# Side-chain changes in a minibinder against an Imm1 family immunity protein

The binder covers a surface of beta strands and neighbouring loops on an Imm1 family immunity protein from Streptomycetaceae. The strands expose several glutamates among hydrophobic and polar side chains, while the loops add aromatic rings, prolines and more acidic groups. The binder is a helical protein of 63 residues.

Target sequence: MNNRVEAYYREEHAGNRPVICSAEDVDELIDSLLTAPAYHNMAELHSLERVSLPSGFPDHELLVGVDNNLQAGVLEFMDAEGNVVTLGSSEGRGEVSYFIVGNATEFPDRSEIPIDLVRQAVKEFLASGGKRPTCVQWQVPEFW

Starting binder sequence: LKKRIKRLKRQLPHSFFILLLDKFMEEVGDESEEGMEIVVEKMEKVVKKEVKKRKKAHGLNNQ

This is the structural model for those sequences.
């Protein structure tokens, strides 16, 4: 039995979110984001293995942003303890923005990691049932 | 105001942030600085309650 993840990264997903069930589905998601139209380069992910809060809000969220020119991306993980974003090892290019269906989210300097680590982290998120990935480093966003 | 909006984006699931923002902007109906201040205040109240509920559900808000 495979764990399931819901994804939202296109206008048509608002009422019918695709479900990601395998490492191959993760790679297809990332490839879709890398070739997406402008301002559609980030996805909102929720593990369906986790129970929603009484309010109906998910108790966690993983944001996955990509940049095809850089072959890099960002992640943001949110849970009851707060939110963290990825910490890359290379020199950053300052604050950057990634977009879910035209809506911007800002990421602090040095948030970007190689695209292969983005793929690995999302595969770990799927396999763990929605836990924070451990294969990447995290930082607490300063102005958040 | 800008910094407060950035903090709000990080305290809610993305889709809920957008829905809440749209709801309060329609209710207030005033996109001036004063109108947006009211929108942000309304959002902050909802977010404060939801963050508290989230911590309680995970046993982190045990006072």
């Amino acid at each position: 039995m495979n764990n399931r993840v819901e994804a939202y990264y296109r206008e048509e997903h608002a009422g019918n979110r695709p479900v990601i069930c395998s490492a191959e589905d993760v790679d297809e998601l990332i490839d879709s984001l890398l070739t997406a139209p402008a301002y559609h380069n980030m996805a909102e992910l929720h593990s369906l293995e986790r129970v929603s809060l009484p309010s109906g809000f998910p108790d966690h969220e993983l944001l996955v942003g990509v940049d095809n020119n850089l072959q890099a991306g960002v992640l943001e993980f949110m849970d009851a303890e707060g939110n963290v974003v990825t910490l890359g090892s290379s020199e950053g290019r300052g604050e950057v923005s990634y977009f879910i269906v035209g809506n911007a989210t800002e990421f602090p300097d040095r948030s970007e990691i190689p695209i292969d680590l983005v793929r690995q982290a999302v595969k770990e998120f799927l396999a763990s049932g929605g836990k924070r990935p451990t294969c990447v480093q995290w930082q607490v966003p300063e102005f958040w | 105001l800008k910094k407060r909006i950035k903090r709000l984006k990080r305290q809610l699931p993305h889709s809920f942030f957008i829905l809440l923002l749209d709801k309060f902007m329609e209710e207030v109906g005033d996109e001036s600085e004063e109108g947006m201040e009211i929108v942000v205040e309304k959002m902050e109240k909802v977010v404060k309650k939801e963050v508290k509920k989230r911590k309680k559900a995970h046993g982190l808000n045990n006072q």

All structures and binding outcomes here are computed predictions, not measurements. Each mutant is made from the best design so far and compared with it.

## E to H at position 50

Changing E to H at position 50, in helix 3, leaves predicted binding about the same. The glutamate hydrogen-bonds to target S55 and rests against target F57. Histidine keeps only the F57 contact, which suggests that the hydrogen bond contributes little. The change is not kept.

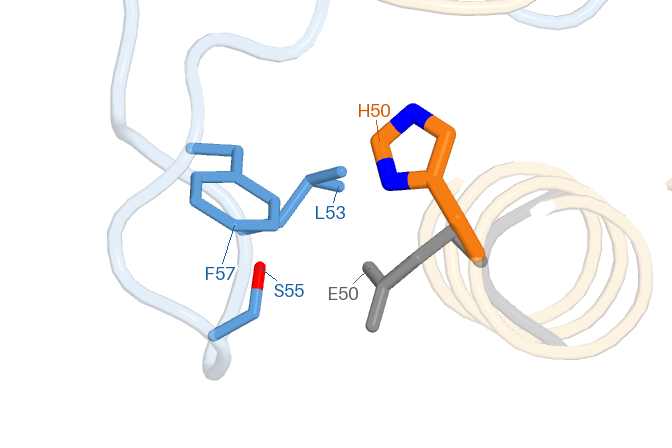
E to H at position 50, with the old side chain gray, the new one orange and target L53, S55 and F57 blue. The close-ups each come from a single predicted structure, whose polar contacts are dashed; the discussion ignores those that don't recur across predictions.

## H to Y at position 58

With H to Y at position 58, also in helix 3, computed binding is essentially unchanged. Both rings touch target A80, but tyrosine exchanges a hydrogen bond to target D59 for one to E81, plausibly an even trade. Binder R54 also loses its hydrogen bond to the target D79 backbone. Histidine stays.

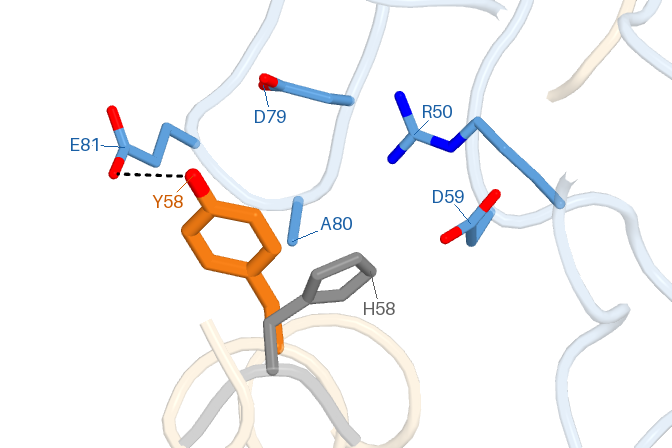
H to Y at position 58, beside target D59, A80 and E81.

## R to F at position 54

The change from R to F at position 54 is predicted to impair binding. This helix 3 arginine lies along target L53, M78, D79 and A80, where a long, flexible, positive side chain suits a partly hydrophobic, partly acidic patch. A rigid ring may fit less well, though the mutant cannot be placed reliably. Arginine is retained.

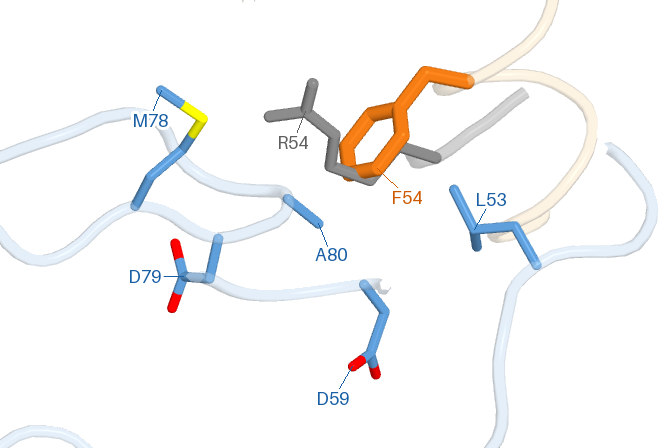
R to F at position 54, among target L53, M78, D79 and A80.

## R to F at position 10

Predicted binding holds steady after R to F at position 10, in helix 1. Arginine forms a salt bridge with target E76 and a hydrogen bond to the E106 backbone. Phenylalanine gives these up but reaches target V85, P141 and F143, while its backbone bonds to N83. The new contacts may offset the lost ones. The starting design remains the best so far.

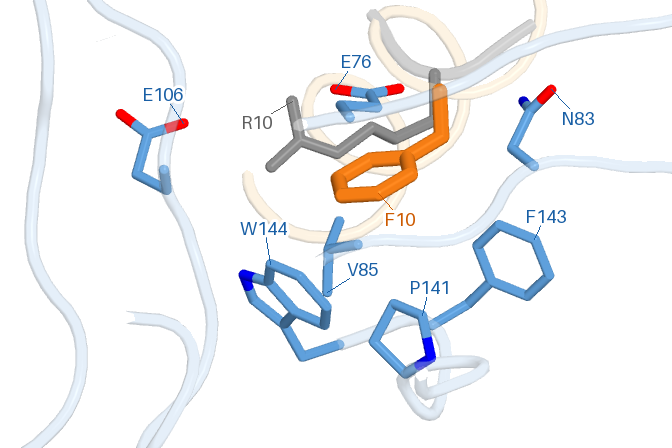
R to F at position 10, with target E76, N83, V85, P141 and F143.

## P to N at position 13

Computed binding goes up sharply with P to N at position 13, in the loop before helix 2. Proline touches target P58 and M78 but cannot donate a hydrogen bond. Asparagine, whose amide both donates and accepts them, bonds to target H46, E61 and the H60 backbone.

Nearby, the backbone of binder H14 gains a bond to target E44, binder F16 shifts toward target S55, and binder L19 meets target F57 as binder L12 leaves it. The added polar network probably explains much of the gain. N13 is carried forward.

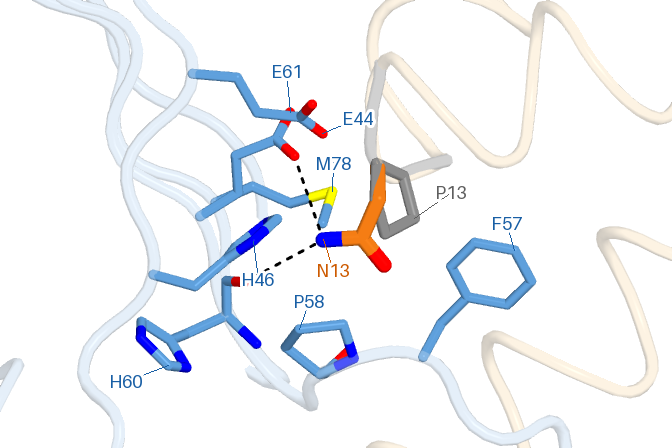
P to N at position 13, among target H46, P58, H60, E61 and M78.

## L to E at position 19

The mutant with L to E at position 19, in helix 2, is expected to be a much weaker binder. Leucine lies against target F57, whereas glutamate hardly reaches it, and binder F16 loses contact with target S55. This design appears to depend on hydrophobic cover for that target loop. Leucine stays.

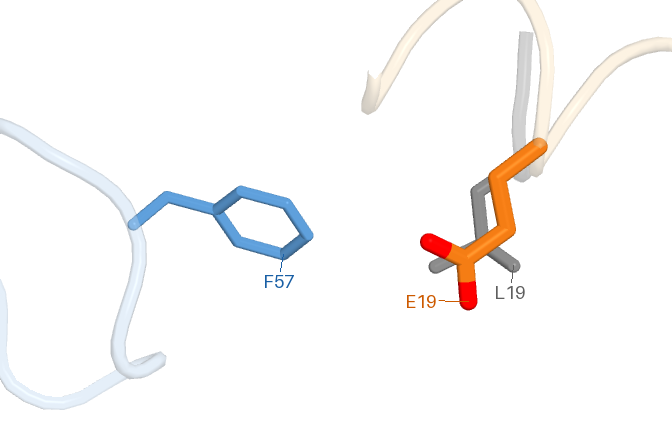
L to E at position 19, next to target F57.

## R to M at position 54

Changing R to M at position 54 greatly reduces predicted binding. Arginine now contacts target D59 as well as L53, M78, D79 and A80. The mutant has no dependable modelled position, but losses with both methionine and phenylalanine suggest that hydrophobic bulk cannot replace a positive group near two aspartates. The change is dropped.

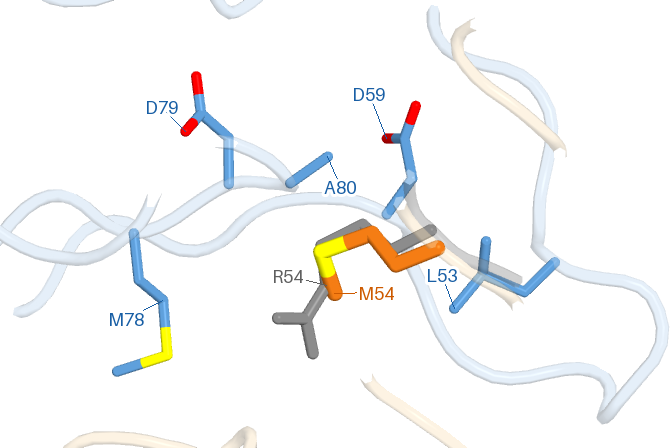
R to M at position 54, with target L53, D59, M78 and D79.

## H to V at position 14

With H to V at position 14, computed binding goes down steeply. Histidine, at the start of helix 2, sits against target E44 and I100 while its backbone bonds to E44 and E61. The shorter, branched valine may disturb this arrangement, although its contacts are uncertain. H14 is kept.

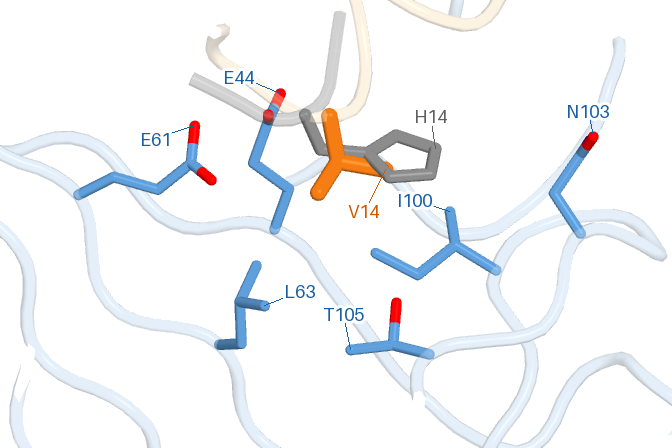
H to V at position 14, near target E44, E61 and I100.

## S to H at position 15

The change from S to H at position 15 is predicted to impair binding severely. This helix 2 serine hydrogen-bonds to target R17 and E44, and its backbone also bonds to E44. A ring may be too large for a site that suits a hydroxyl, but no trustworthy model of the mutant confirms this. Serine remains.

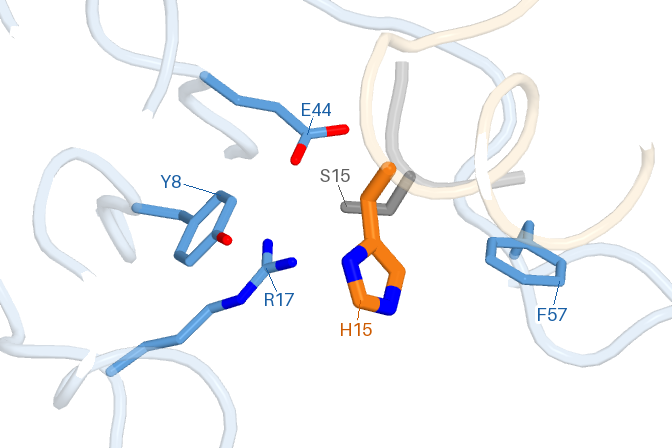
S to H at position 15, overlaid on the earlier design's pose, with target Y8, R17 and E44.

## K to A at position 3

Predicted binding is much reduced by K to A at position 3, in helix 1. The lysine only grazes target F143 and the mutant's placement is uncertain, so the contacts do not explain the loss. Lysine is retained.

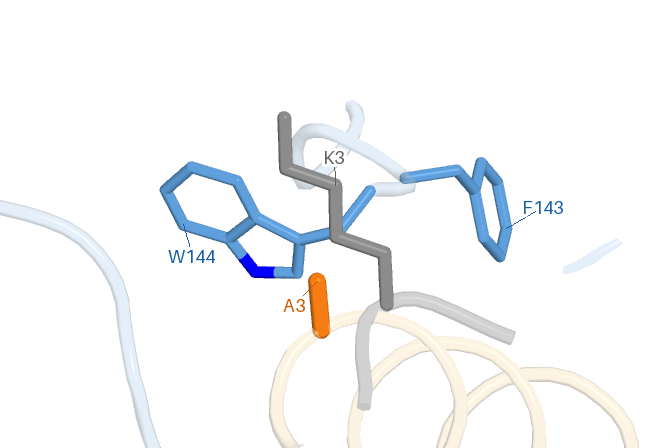
K to A at position 3, near target F143 and W144.

## K to A at position 53

Predicted binding is greatly improved by K to A at position 53, in helix 3. Lysine leans on target P54, while alanine scarcely reaches L53 or P54, so no new contact accounts for the gain. Alanine may favor the helix or relieve crowding beside the target loop. A53 joins N13 in the best design so far.

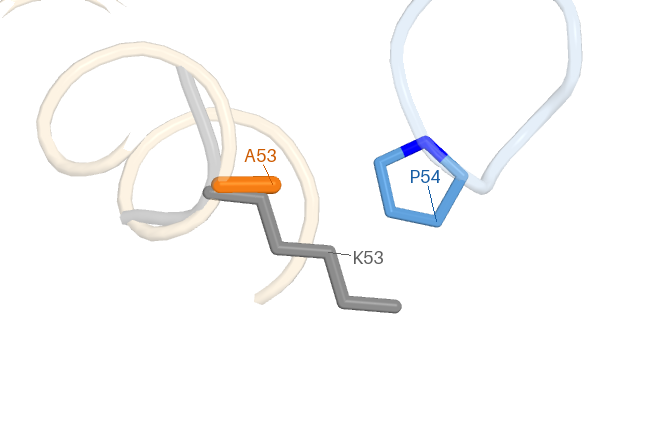
K to A at position 53, beside target P54.

## L to E at position 19, with A53 present

In this background, L to E at position 19 leaves computed binding about unchanged. Glutamate again gives up most of leucine's contact with target F57, so that contact alone cannot explain the earlier penalty. The design with A53 may simply tolerate the loss better. The change is not adopted.

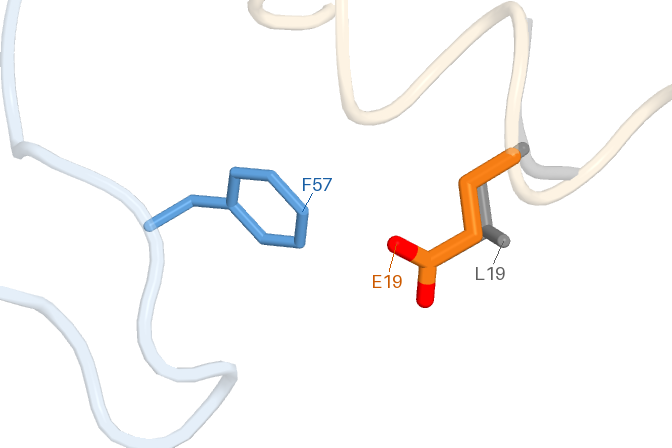
L to E at position 19 in the A53 design, with target F57.

## N to L at position 13

Changing N to L at position 13 is expected to give a far weaker binder. Asparagine here hydrogen-bonds to target H46 and the P58 backbone. Leucine is similar in size, but its side chain can form neither bond. This points to a need for polarity, although the mutant's bound geometry is unresolved. Asparagine stays.

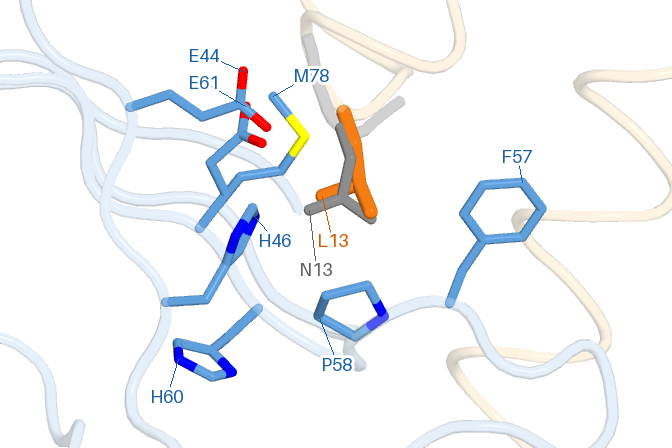
N to L at position 13, among target H46, F57, P58 and E61.

## F to K at position 16

Computed binding falls sharply with F to K at position 16, in helix 2. Phenylalanine covers target S55 and F57, whereas lysine touches only F57. Binder R10, N13 and L19 also lose contacts with target N83, E61 and F57, respectively. The broad ring probably helps seat the surrounding interface, and it is kept.

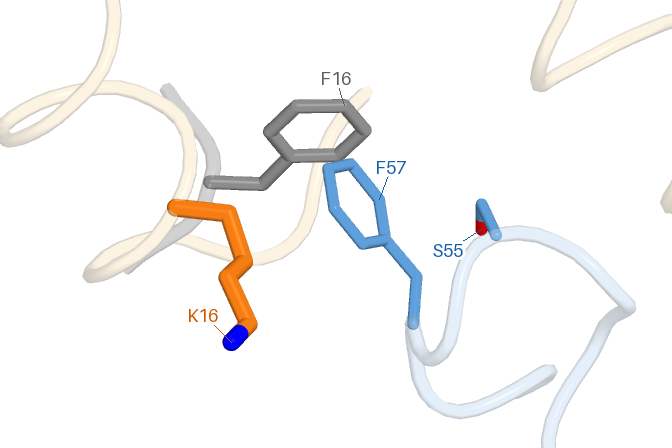
F to K at position 16, against target S55 and F57.

## L to Y at position 12

The loop change from L to Y at position 12 strongly reduces predicted binding. Leucine only brushes target E61 and M78, while tyrosine contacts target L53 and F57 and bonds to S55. However, binder H14 loses its packing and backbone bond with target E44, and binder R10 leaves target N83. The larger residue seems to gain contacts at the expense of more valuable ones. Leucine remains.

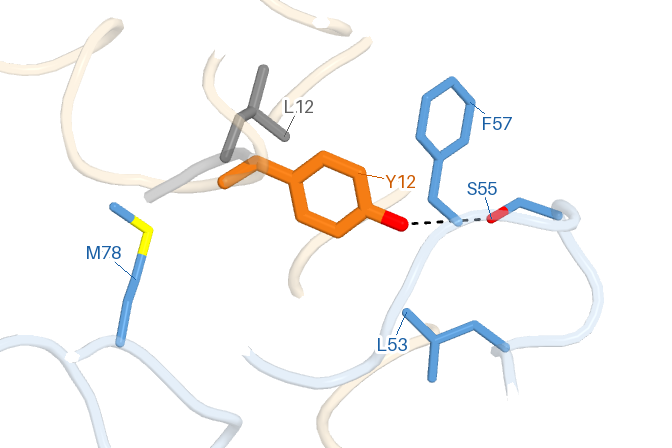
L to Y at position 12, with target L53, S55, F57 and M78.

## N to P at position 13

Reverting N to P at position 13 is predicted to impair binding. Proline regains its packing with target P58 and M78 but loses asparagine's hydrogen bonds, and the salt bridge from binder K9 to target E106 disappears. Asparagine thus appears useful even with A53 present, and it stays.

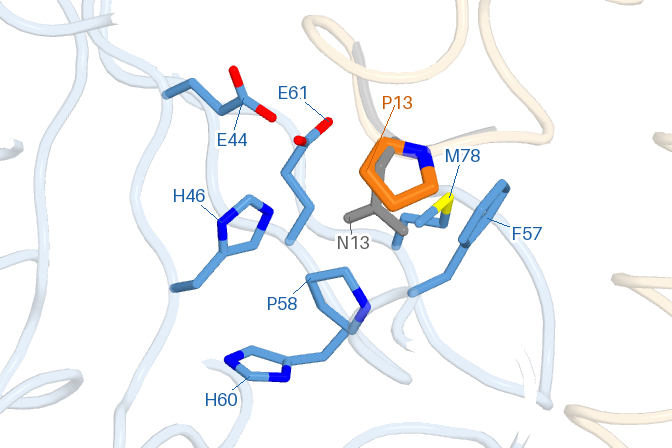
N to P at position 13, near target H46, P58 and M78.

## R to V at position 10

Changing R to V at position 10 makes little difference to predicted binding. The salt bridge to target E76 is lost, while valine touches target F143 and bonds through its backbone to N83. As with phenylalanine, the charge seems dispensable. The change is not carried forward.

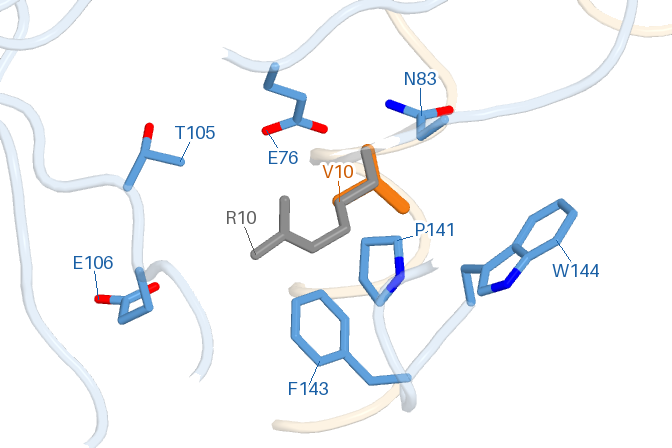
R to V at position 10, with target E76, N83 and F143.

## H to N at position 58

With H to N at position 58, computed binding stays about level. Both side chains contact only target A80, consistent with a tolerant position at the edge of the interface. Histidine is retained.

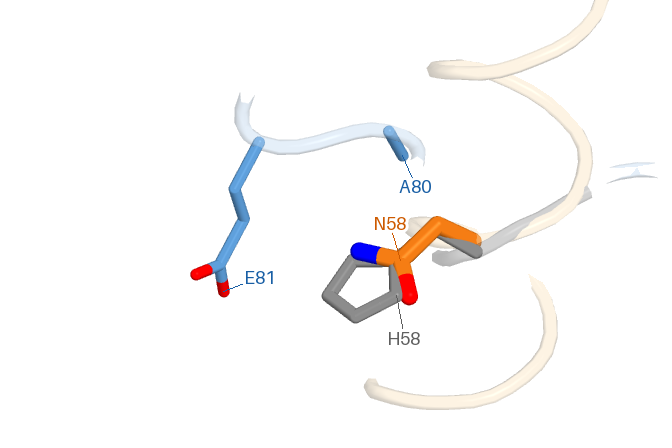
H to N at position 58, beside target A80 and E81.

## The design with P to N at position 13 and K to A at position 53

The best design overall carries these two changes. It has a confidently modelled interface and is expected to be a much stronger binder than the start.

Final sequence: LKKRIKRLKRQLNHSFFILLLDKFMEEVGDESEEGMEIVVEKMEKVVKKEVKARKKAHGLNNQ

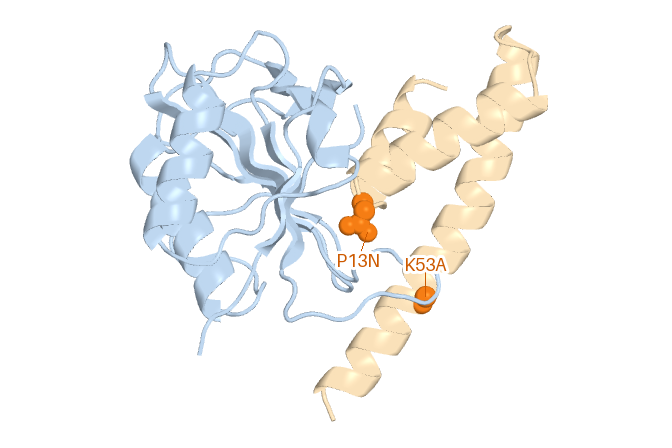
The final complex, with the target pale blue, the binder pale orange and the changed side chains N13 and A53 as orange spheres.

## What this target wants from a binder

The predictions favor a close polar fit between binder positions 13 to 15 and target R17, E44, H46 and E61: asparagine at 13, histidine at 14 and a small serine at 15. Beside these, they favor an aromatic ring at 16 against target F57, and arginine at 54 near target D59 and D79. Alanine is preferred to lysine at 53, and lysine to alanine at 3, for reasons the contacts leave open.

Positions 10, 50 and 58 tolerate the replacements tried. Leucine is the safer choice at 19, since glutamate is tolerated only with A53 present. For predicted binding, the changes to avoid are leucine or proline at 13, valine at 14, lysine at 16, hydrophobic replacements at 54, and bulky rings at 12 or 15, which may disturb the hydrogen bonds to target E44.